Client: Which surface of the target does this minibinder cover?

Consultant: It lies across a patch of loops, strands and helices on adenine phosphoribosyltransferase from Pediococcus pentosaceus, where nonpolar side chains mix with charged ones. All structures and outcomes here are computed, not measured.

Client: Here is the target: MTLDLHDYVASIQDFPEKGVTFRDISPLMENGEAYRQATNAIIKFARDKGVEMIVGPEARGFIVGCPVAYEMGIGFAPARKKGKLPRETVKATYGLEYGKSELYLQKDAIKPGQKVLITDDLLATGGTIAATIELVEKLGGIVVGTAFFIELKDLNGREKIKDYDTLSLMEY

And the starting binder: MTKLEELYEEMKKAKNFEEVIEVIRKIIREVPDIAKVFLEELQSMSFFELTQENVLDILEDMLGI

Folding the sequences together gives this model.
């Protein structure tokens, strides 16, 4: 039976402030059938693109990507904030108008020419996913797609990744 | 000290989730220049990631510290 995955997202109105709707995916992760259905959709997307490696930024990119990697019998590599990965790394900086953020990937995580899917739970402004793409491409990987449980369309993150095939299971 | 720096220091003193949310609301109200960007960063979190530590990380990025 196919579930409507929107039923497994708790939408919290006027939180943290009036006029804002906060999207909580905890019910999706807590329900084995919903989680499996979401994961299976990403597995199909990955297989259709010949994906050979999964990369996911911390922390929820792991929650999405690791089950996909496991089922497909391929590897998973985490992108993490400064100071959280051992051995030699490359970095990407993604900018906010008011500051900086950095992501790191281990230098030996991706083989040149390897087909990579990048996973995360939520596509919002697109900063994190754009930085993750940069990390993979710095290592010579080919980003064949990105996949998300949720896309927040009002935040226009898809514009930052318009040149990449992108799967969003739910849109808000 | 700027208003954002004052609220960053207030966030460091928050003792529970309710106080974290109250400081978030103060930032939105009292620093309108950054409120849109700040809310966009918050909306990229899941509910269980809306914590003092993670909000401090956002504020530190915005302050360049």
């Amino acid at each position: 039976m196919t579930l409507d995955l929107h039923d497994y997202v708790a939408s919290i109105q006027d939180f943290p402030e009036k006029g804002v709707t906060f999207r909580d995916i905890s019910p999706l992760m807590e329900n084995g059938e919903a989680y499996r259905q979401a994961t299976n959709a990403i597995i199909k997307f990955a297989r259709d693109k010949g994906v050979e490696m999964i990369v996911g930024p911390e922390a929820r990119g792991f929650i999405v990507g690791c089950p996909v990697a496991y089922e497909m019998g391929i590897g998973f590599a985490p992108a993490r904030k400064k100071g959280k990965l051992p051995r030699e790394t490359v970095k990407a900086t993604y900018g906010l108008e008011y500051g900086k953020s950095e992501l790191y990937l281990q230098k030996d995580a991706i083989k040149p020419g390897q087909k990579v899917l990048i996973t995360d739970d939520l596509l919002a402004t697109g900063g994190t996913i754009a930085a993750t793409i940069e990390l993979v491409e710095k290592l010579g990987g080919i980003v064949v797609g990105t996949a998300f449980f949720i896309e927040l369309k009002d935040l226009n993150g898809r514009e930052k990744i318009k040149d990449y095939d992108t799967l969003s299971l739910m849109e808000y | 000290m700027t208003k954002l720096e004052e609220l960053y220091e207030e966030m460091k003193k928050a003792k529970n989730f309710e106080e974290v949310i109250e400081v978030i609301r103060k930032i939105i109200r009292e620093v309108p220049d950054i409120a849109k960007v700040f809310l966009e960063e918050l909306q990229s979190m899941s509910f269980f990631e809306l914590t003092q530590e993670n909000v401090l990380d956002i504020l530190e990025d915005m302050l360049g510290i």

Each trial is compared with the template, the best design so far. What does Arg25Lys + Asp61Ser do?

Consultant: The binder's Arg25 hydrogen-bonds to the backbone of target Pro16, and its Asp61 to target Ser101. The pair is computed to be about neutral, so the template stays. Lys25 only grazes the target, while Ser61 bonds to target Ser101 and the Lys100 backbone. A loss and a gain may cancel.

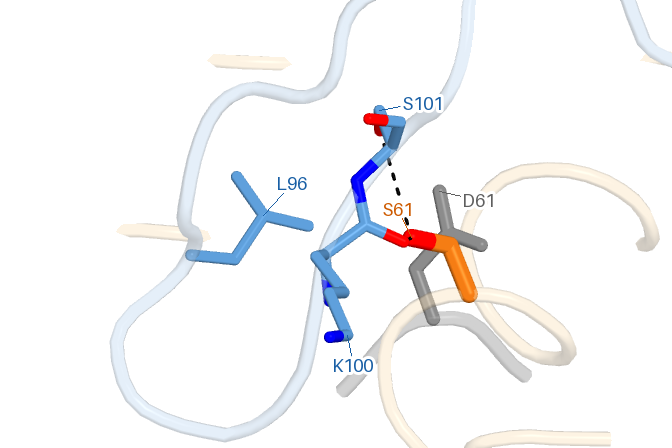
Asp61Ser, with the old side chain gray, the new one orange, and target Leu96, Lys100 and Ser101 blue. In every panel, a dashed line is a polar contact in that particular model; the discussion ignores those that don't recur across predictions.

Client: What about Met45Ile + Phe48Ser?

Consultant: Both are in the binder's loop, where Met45 brushes target Phe22, Arg23 and Arg60, and Phe48 rests on target Met29. This trial is computed to be favorable and becomes the template. Ile45 remains peripheral, Ser48 hydrogen-bonds to target Asp24 and Ser26, and binder Leu42 and Gln43 settle against target Phe22. A small hydroxyl side chain plausibly suits this polar spot, though neither change can take sole credit.

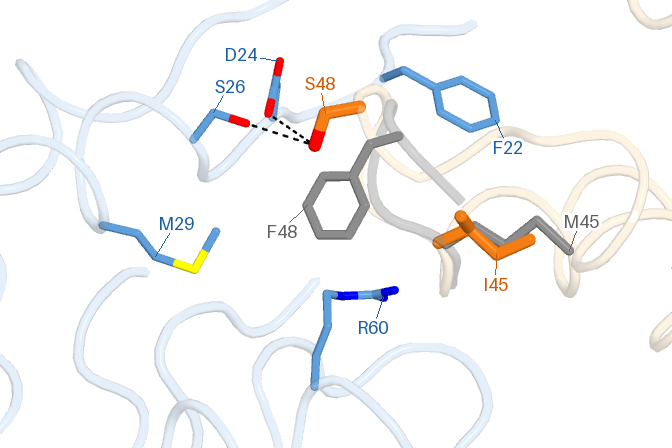
Met45Ile + Phe48Ser beside target Phe22, Asp24, Ser26, Met29 and Arg60.

Client: And Leu42Met?

Consultant: Leu42, in the binder's third helix, lies against target Phe22. The change is computed to be unfavorable and is dropped. No reliable bound arrangement emerges, so it is only a guess that branched leucine fits the ring better than flexible methionine.

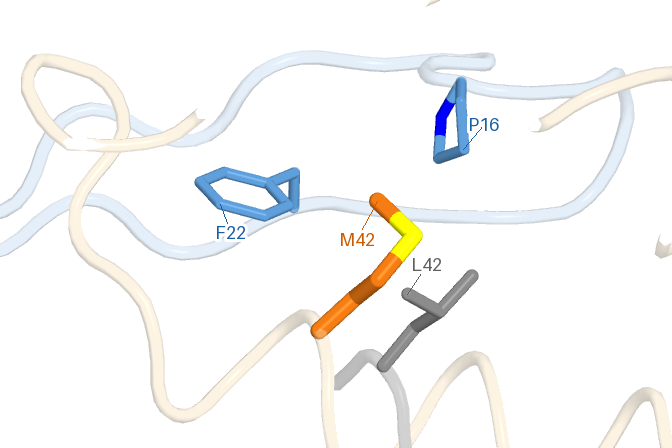
Leu42Met near target Pro16 and Phe22.

Client: How does Glu49Phe fare?

Consultant: Glu49, in the binder's loop, leans on target Arg60. Phenylalanine is computed to be favorable and joins the template. Its ring keeps that contact and reaches target Met29 and Ile63, while the backbone of binder Ser48 gains a hydrogen bond to target Asp24. The ring probably covers a nonpolar patch, including the arginine's hydrocarbon stem, that glutamate serves poorly.

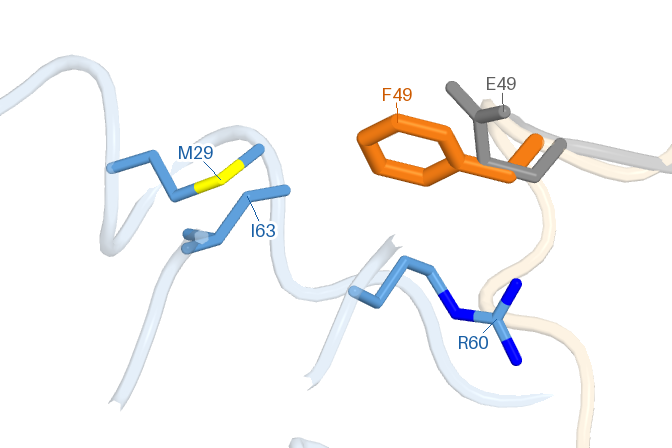
Glu49Phe with target Met29, Arg60 and Ile63.

Client: What happens with Asp33Tyr + Met62Tyr?

Consultant: Binder Asp33 bonds through its backbone to target Tyr98, and Met62, in the fourth helix, skims target Leu96, Tyr98 and Gly99. The result is computed to be strongly unfavorable. Tyr33 lies against target Tyr98 without the hydrogen bond, Tyr62 meets target Leu96, and contacts shift elsewhere. The bulky rings may nudge the binder out of position.

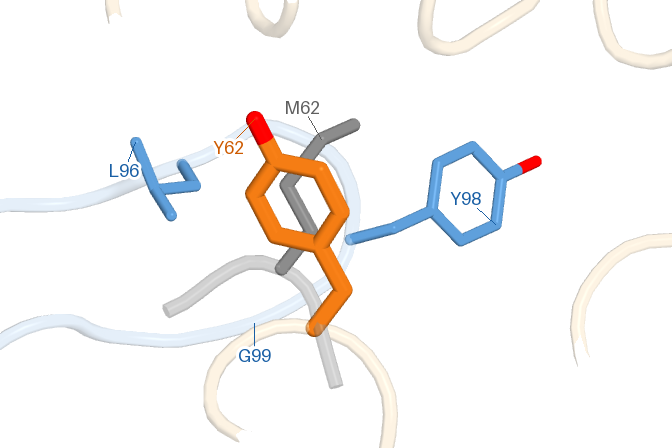
Met62Tyr beside target Leu96, Tyr98 and Gly99.

Client: And Ile21Met?

Consultant: Ile21, in the binder's second helix, contacts target Phe15. Methionine there is computed to be highly unfavorable. It touches target Pro16 as well as Phe15, but the binder loses backbone hydrogen bonds to target Tyr98 and Asp24. The longer chain may gain local contact at the expense of the wider fit.

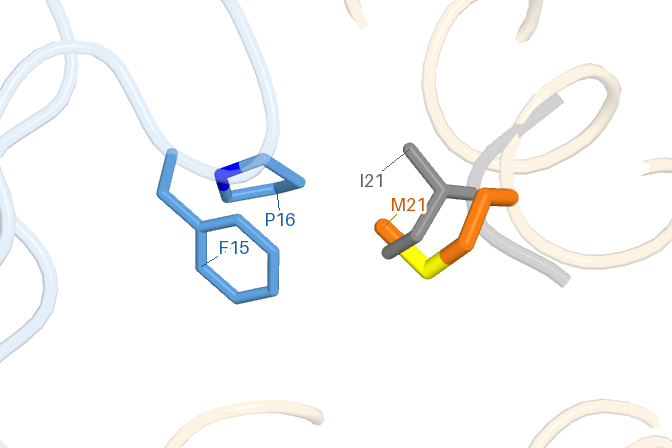
Ile21Met with target Phe15 and Pro16.

Client: What comes of Ala35Ser + Ile45Leu?

Consultant: Ala35, in the binder's third helix, has no lasting target contact, and Ile45 only brushes target Phe22, Arg23 and Arg60. The pair is computed to be strongly unfavorable. Local contacts look the same, though binder Ser48 loses its backbone bond to target Asp24. The contacts explain little; serine's weaker helix preference or an altered loop shape could contribute.

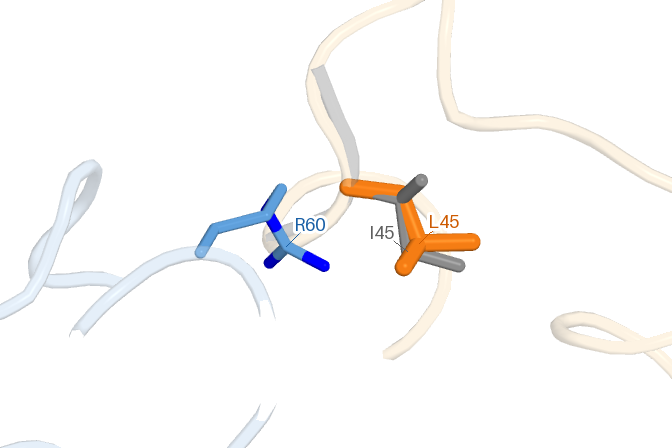
Ile45Leu near target Arg60.

Client: How about Asp33Met + Ile34Ala?

Consultant: These third-helix residues both engage target Tyr98, Asp33 by a backbone hydrogen bond and Ile34 by packing. Replacing them is computed to be very unfavorable. Ala34 still contacts the tyrosine, but Met33 hardly does, and binder Gln43 lets go of target Val20 and Phe22. A looser hold on the tyrosine may unsettle the helix.

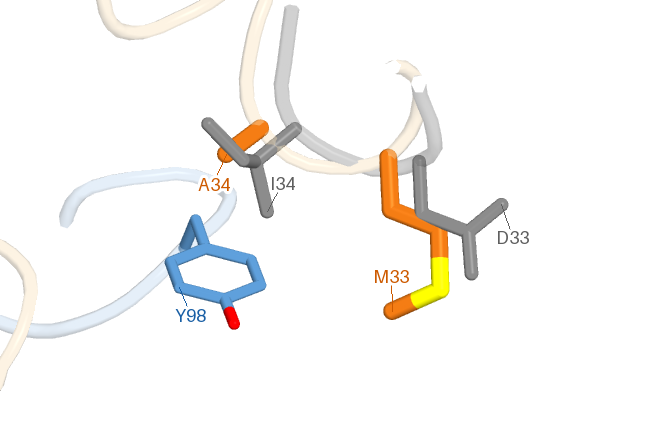
Asp33Met + Ile34Ala beside target Tyr98.

Client: And Glu53Ile?

Consultant: Glu53, in the binder's fourth helix, just reaches target Lys84. This change is computed to be unfavorable. Ile53 finds no steady partner, and binder Ser48 loses its backbone bond to target Asp24. An acid near a lysine may offer a mild attraction that isoleucine cannot.

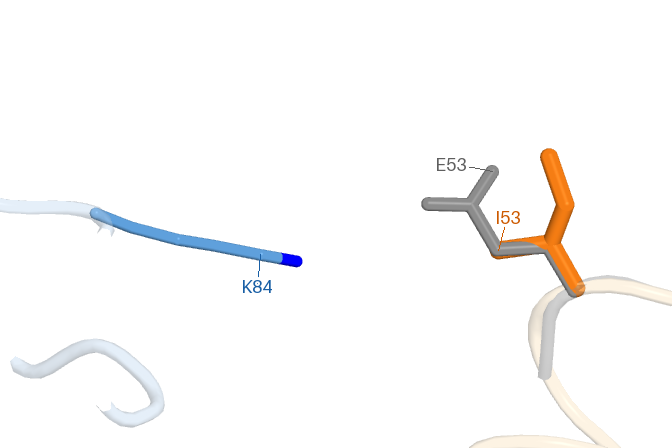
Glu53Ile near target Lys84.

Client: What does Phe49Pro do?

Consultant: Binder Phe49 covers target Met29, Arg60 and Ile63. Proline is computed to be severely unfavorable, and the binder cannot be placed with confidence. Removing the ring while restricting the backbone probably costs both the nonpolar contact and the loop's shape.

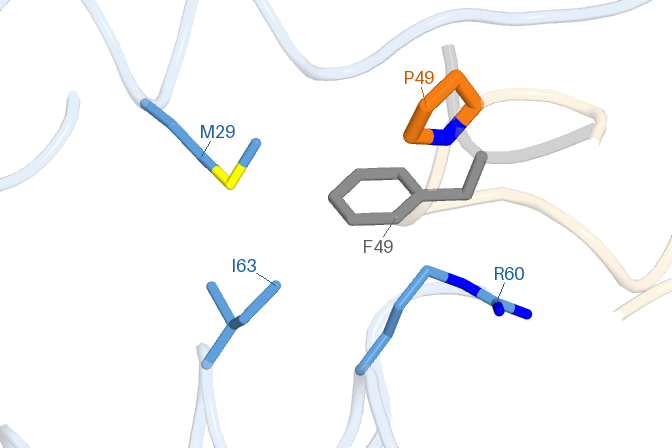
Phe49Pro laid onto the template's pose, with target Met29, Arg60 and Ile63.

Client: And Ile34Leu + Phe47Val?

Consultant: Binder Ile34 rests on target Tyr98. Phe47, in the binder's loop, nestles among target Ile12, Phe15, Phe22 and Asp24 and bonds backbone to backbone with target Arg23. The combination is computed to be strongly unfavorable. Both replacements keep those partners, but backbone bonds from binder Asp33 and Ser48 disappear. Altered side-chain shapes may disturb the fit, though this trial cannot divide the blame.

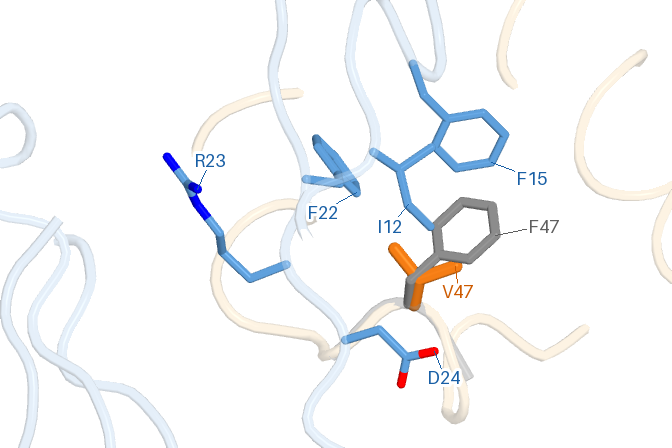
Phe47Val among target Ile12, Phe15, Phe22, Arg23 and Asp24.

Client: How does Leu50Ile turn out?

Consultant: Leu50, in the binder's loop, sits against target Phe15. Its isomer is computed to be highly unfavorable. Ile50 adds contact with target Phe22, yet binder Gln43 leaves target Val20 and binder Ser48 loses its backbone bond. Branching closer to the backbone may distort the loop.

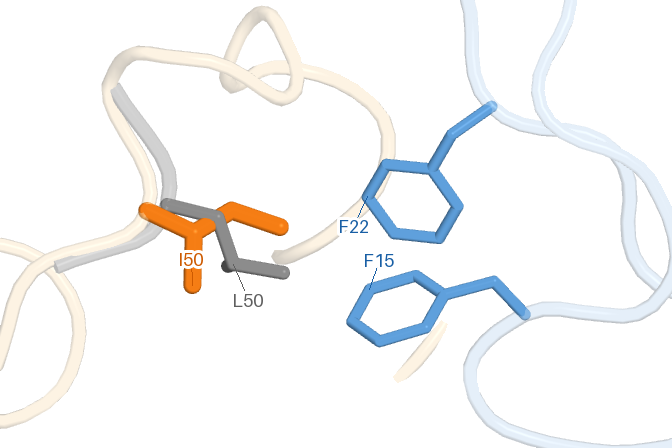
Leu50Ile with target Phe15 and Phe22.

Client: What about Phe47Val alone?

Consultant: Phe47 again starts among target Ile12, Phe15, Phe22 and Asp24, bonded to Arg23. The single change is computed to be unfavorable. Valine keeps the same neighbors but probably fills the space less well, and binder Ser48 again loses its backbone bond. The setback is smaller than with Ile34Leu included, suggesting that leucine adds its own cost in that pair.

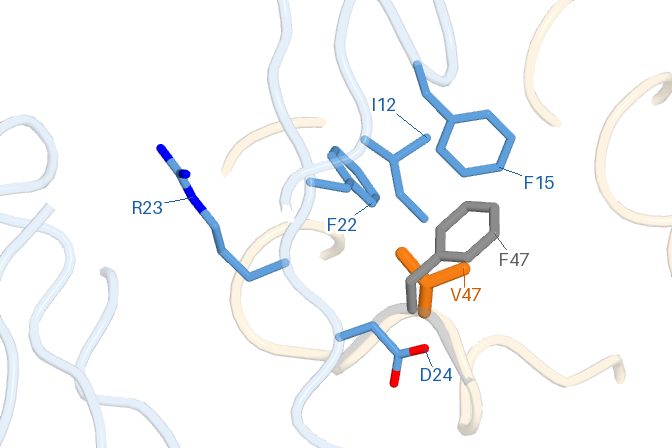
Phe47Val with target Ile12, Phe15, Phe22, Arg23 and Asp24.

Client: And Ser48Gln?

Consultant: Binder Ser48 hydrogen-bonds to target Asp24 and Ser26. Glutamine is computed to be unfavorable. It lies against target Ile25 and Ser26 without those bonds, while binder Ser46 loses its bond to target Asp24 and binder Phe49 slips off target Met29. Polarity alone seems insufficient; the side chain probably must also be short.

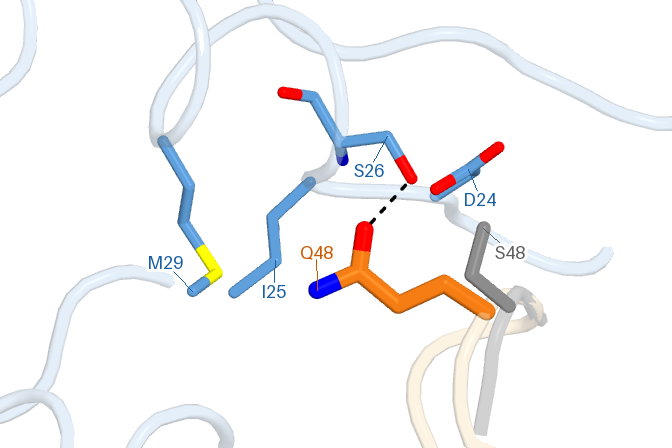
Ser48Gln beside target Asp24, Ile25, Ser26 and Met29.

Client: What happens with Leu39Tyr + Ile45Trp?

Consultant: Leu39, in the binder's third helix, contacts target Pro16, and Ile45 grazes target Phe22, Arg23 and Arg60. This trial is computed to be very unfavorable and yields no dependable model of the complex. One or both rings may be too large for the available room.

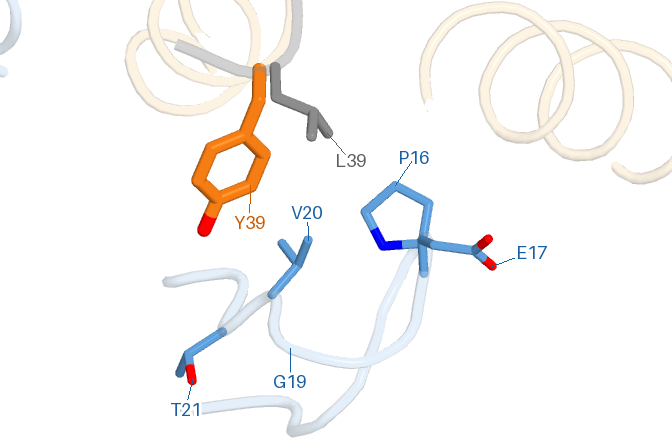
Leu39Tyr near target Pro16, Glu17, Gly19, Val20 and Thr21.

Client: And Ser46Ala + Ser48Phe?

Consultant: Both binder serines hydrogen-bond to target Asp24; Ser46 also bonds to the target's Ile25 backbone, and Ser48 to target Ser26. Exchanging them is computed to be strongly unfavorable, leaving the binder's placement uncertain. Without the hydroxyls, the loop likely loses its polar anchoring.

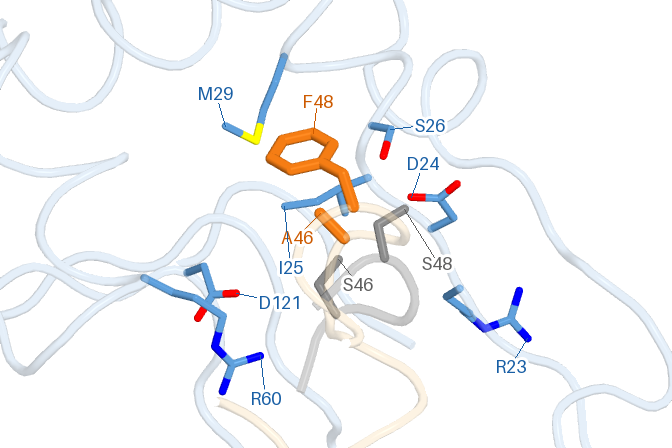
Ser46Ala + Ser48Phe amid target residues including Asp24, Ile25, Ser26 and Met29.

Client: How about Ile21Val + Gln43Arg?

Consultant: Binder Ile21 touches target Phe15, and Gln43, in the third helix, lies along target Val20, Phe22 and Leu155. The pair is computed to be favorable and becomes the template. Val21 keeps its partner. Arg43 retains the glutamine's contacts, adds target Leu152 and forms a salt bridge with target Asp154. Its long stem and charged tip plausibly suit a nonpolar patch edged by an acid, though valine's share is unresolved.

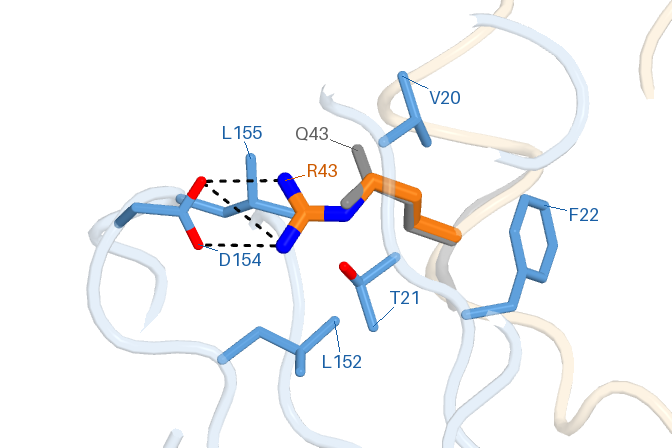
Gln43Arg with target Val20, Thr21, Phe22, Leu152, Asp154 and Leu155.

Client: Which design is best overall?

Consultant: The one carrying Ile21Val + Gln43Arg + Met45Ile + Phe48Ser + Glu49Phe. It is computed to be far more favorable than the start, with a confidently modelled interface.

Its sequence is: MTKLEELYEEMKKAKNFEEVVEVIRKIIREVPDIAKVFLEELRSISFSFLTQENVLDILEDMLGI

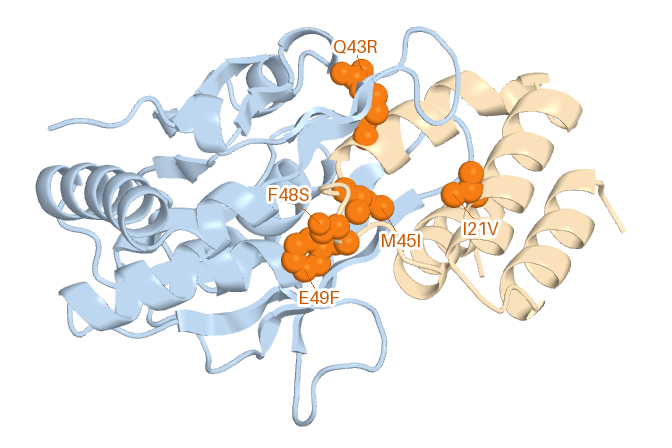
The whole final complex, with the target pale blue, the binder pale orange, and side chains that differ from the start as orange spheres.

Client: So what does this target want from a binder?

Consultant: The predictions favor a binder loop that alternates small polar and aromatic side chains. Ser46 and Ser48 hydrogen-bond around target Asp24, Phe47 fills the space by target Ile12, Phe15 and Phe22, and Phe49 covers target Met29, Arg60 and Ile63. Beside them, position 50 prefers leucine to isoleucine.

On the binder's helices, they favor Leu42 against target Phe22, Asp33 and Ile34 at target Tyr98, and Glu53 over isoleucine. They also favor, as a pair, compact Val21 on target Phe15 and Arg43 reaching target Asp154.

They argue against methionine at binder position 21 or 42, valine at 47, bulk at 48 and proline at 49. Large rings at 33, 39, 45 and 62 also look risky, though that evidence comes only from paired changes. An extra contact is not enough by itself: the favored designs match the local chemistry while preserving the loop's hydrogen bonds to the target.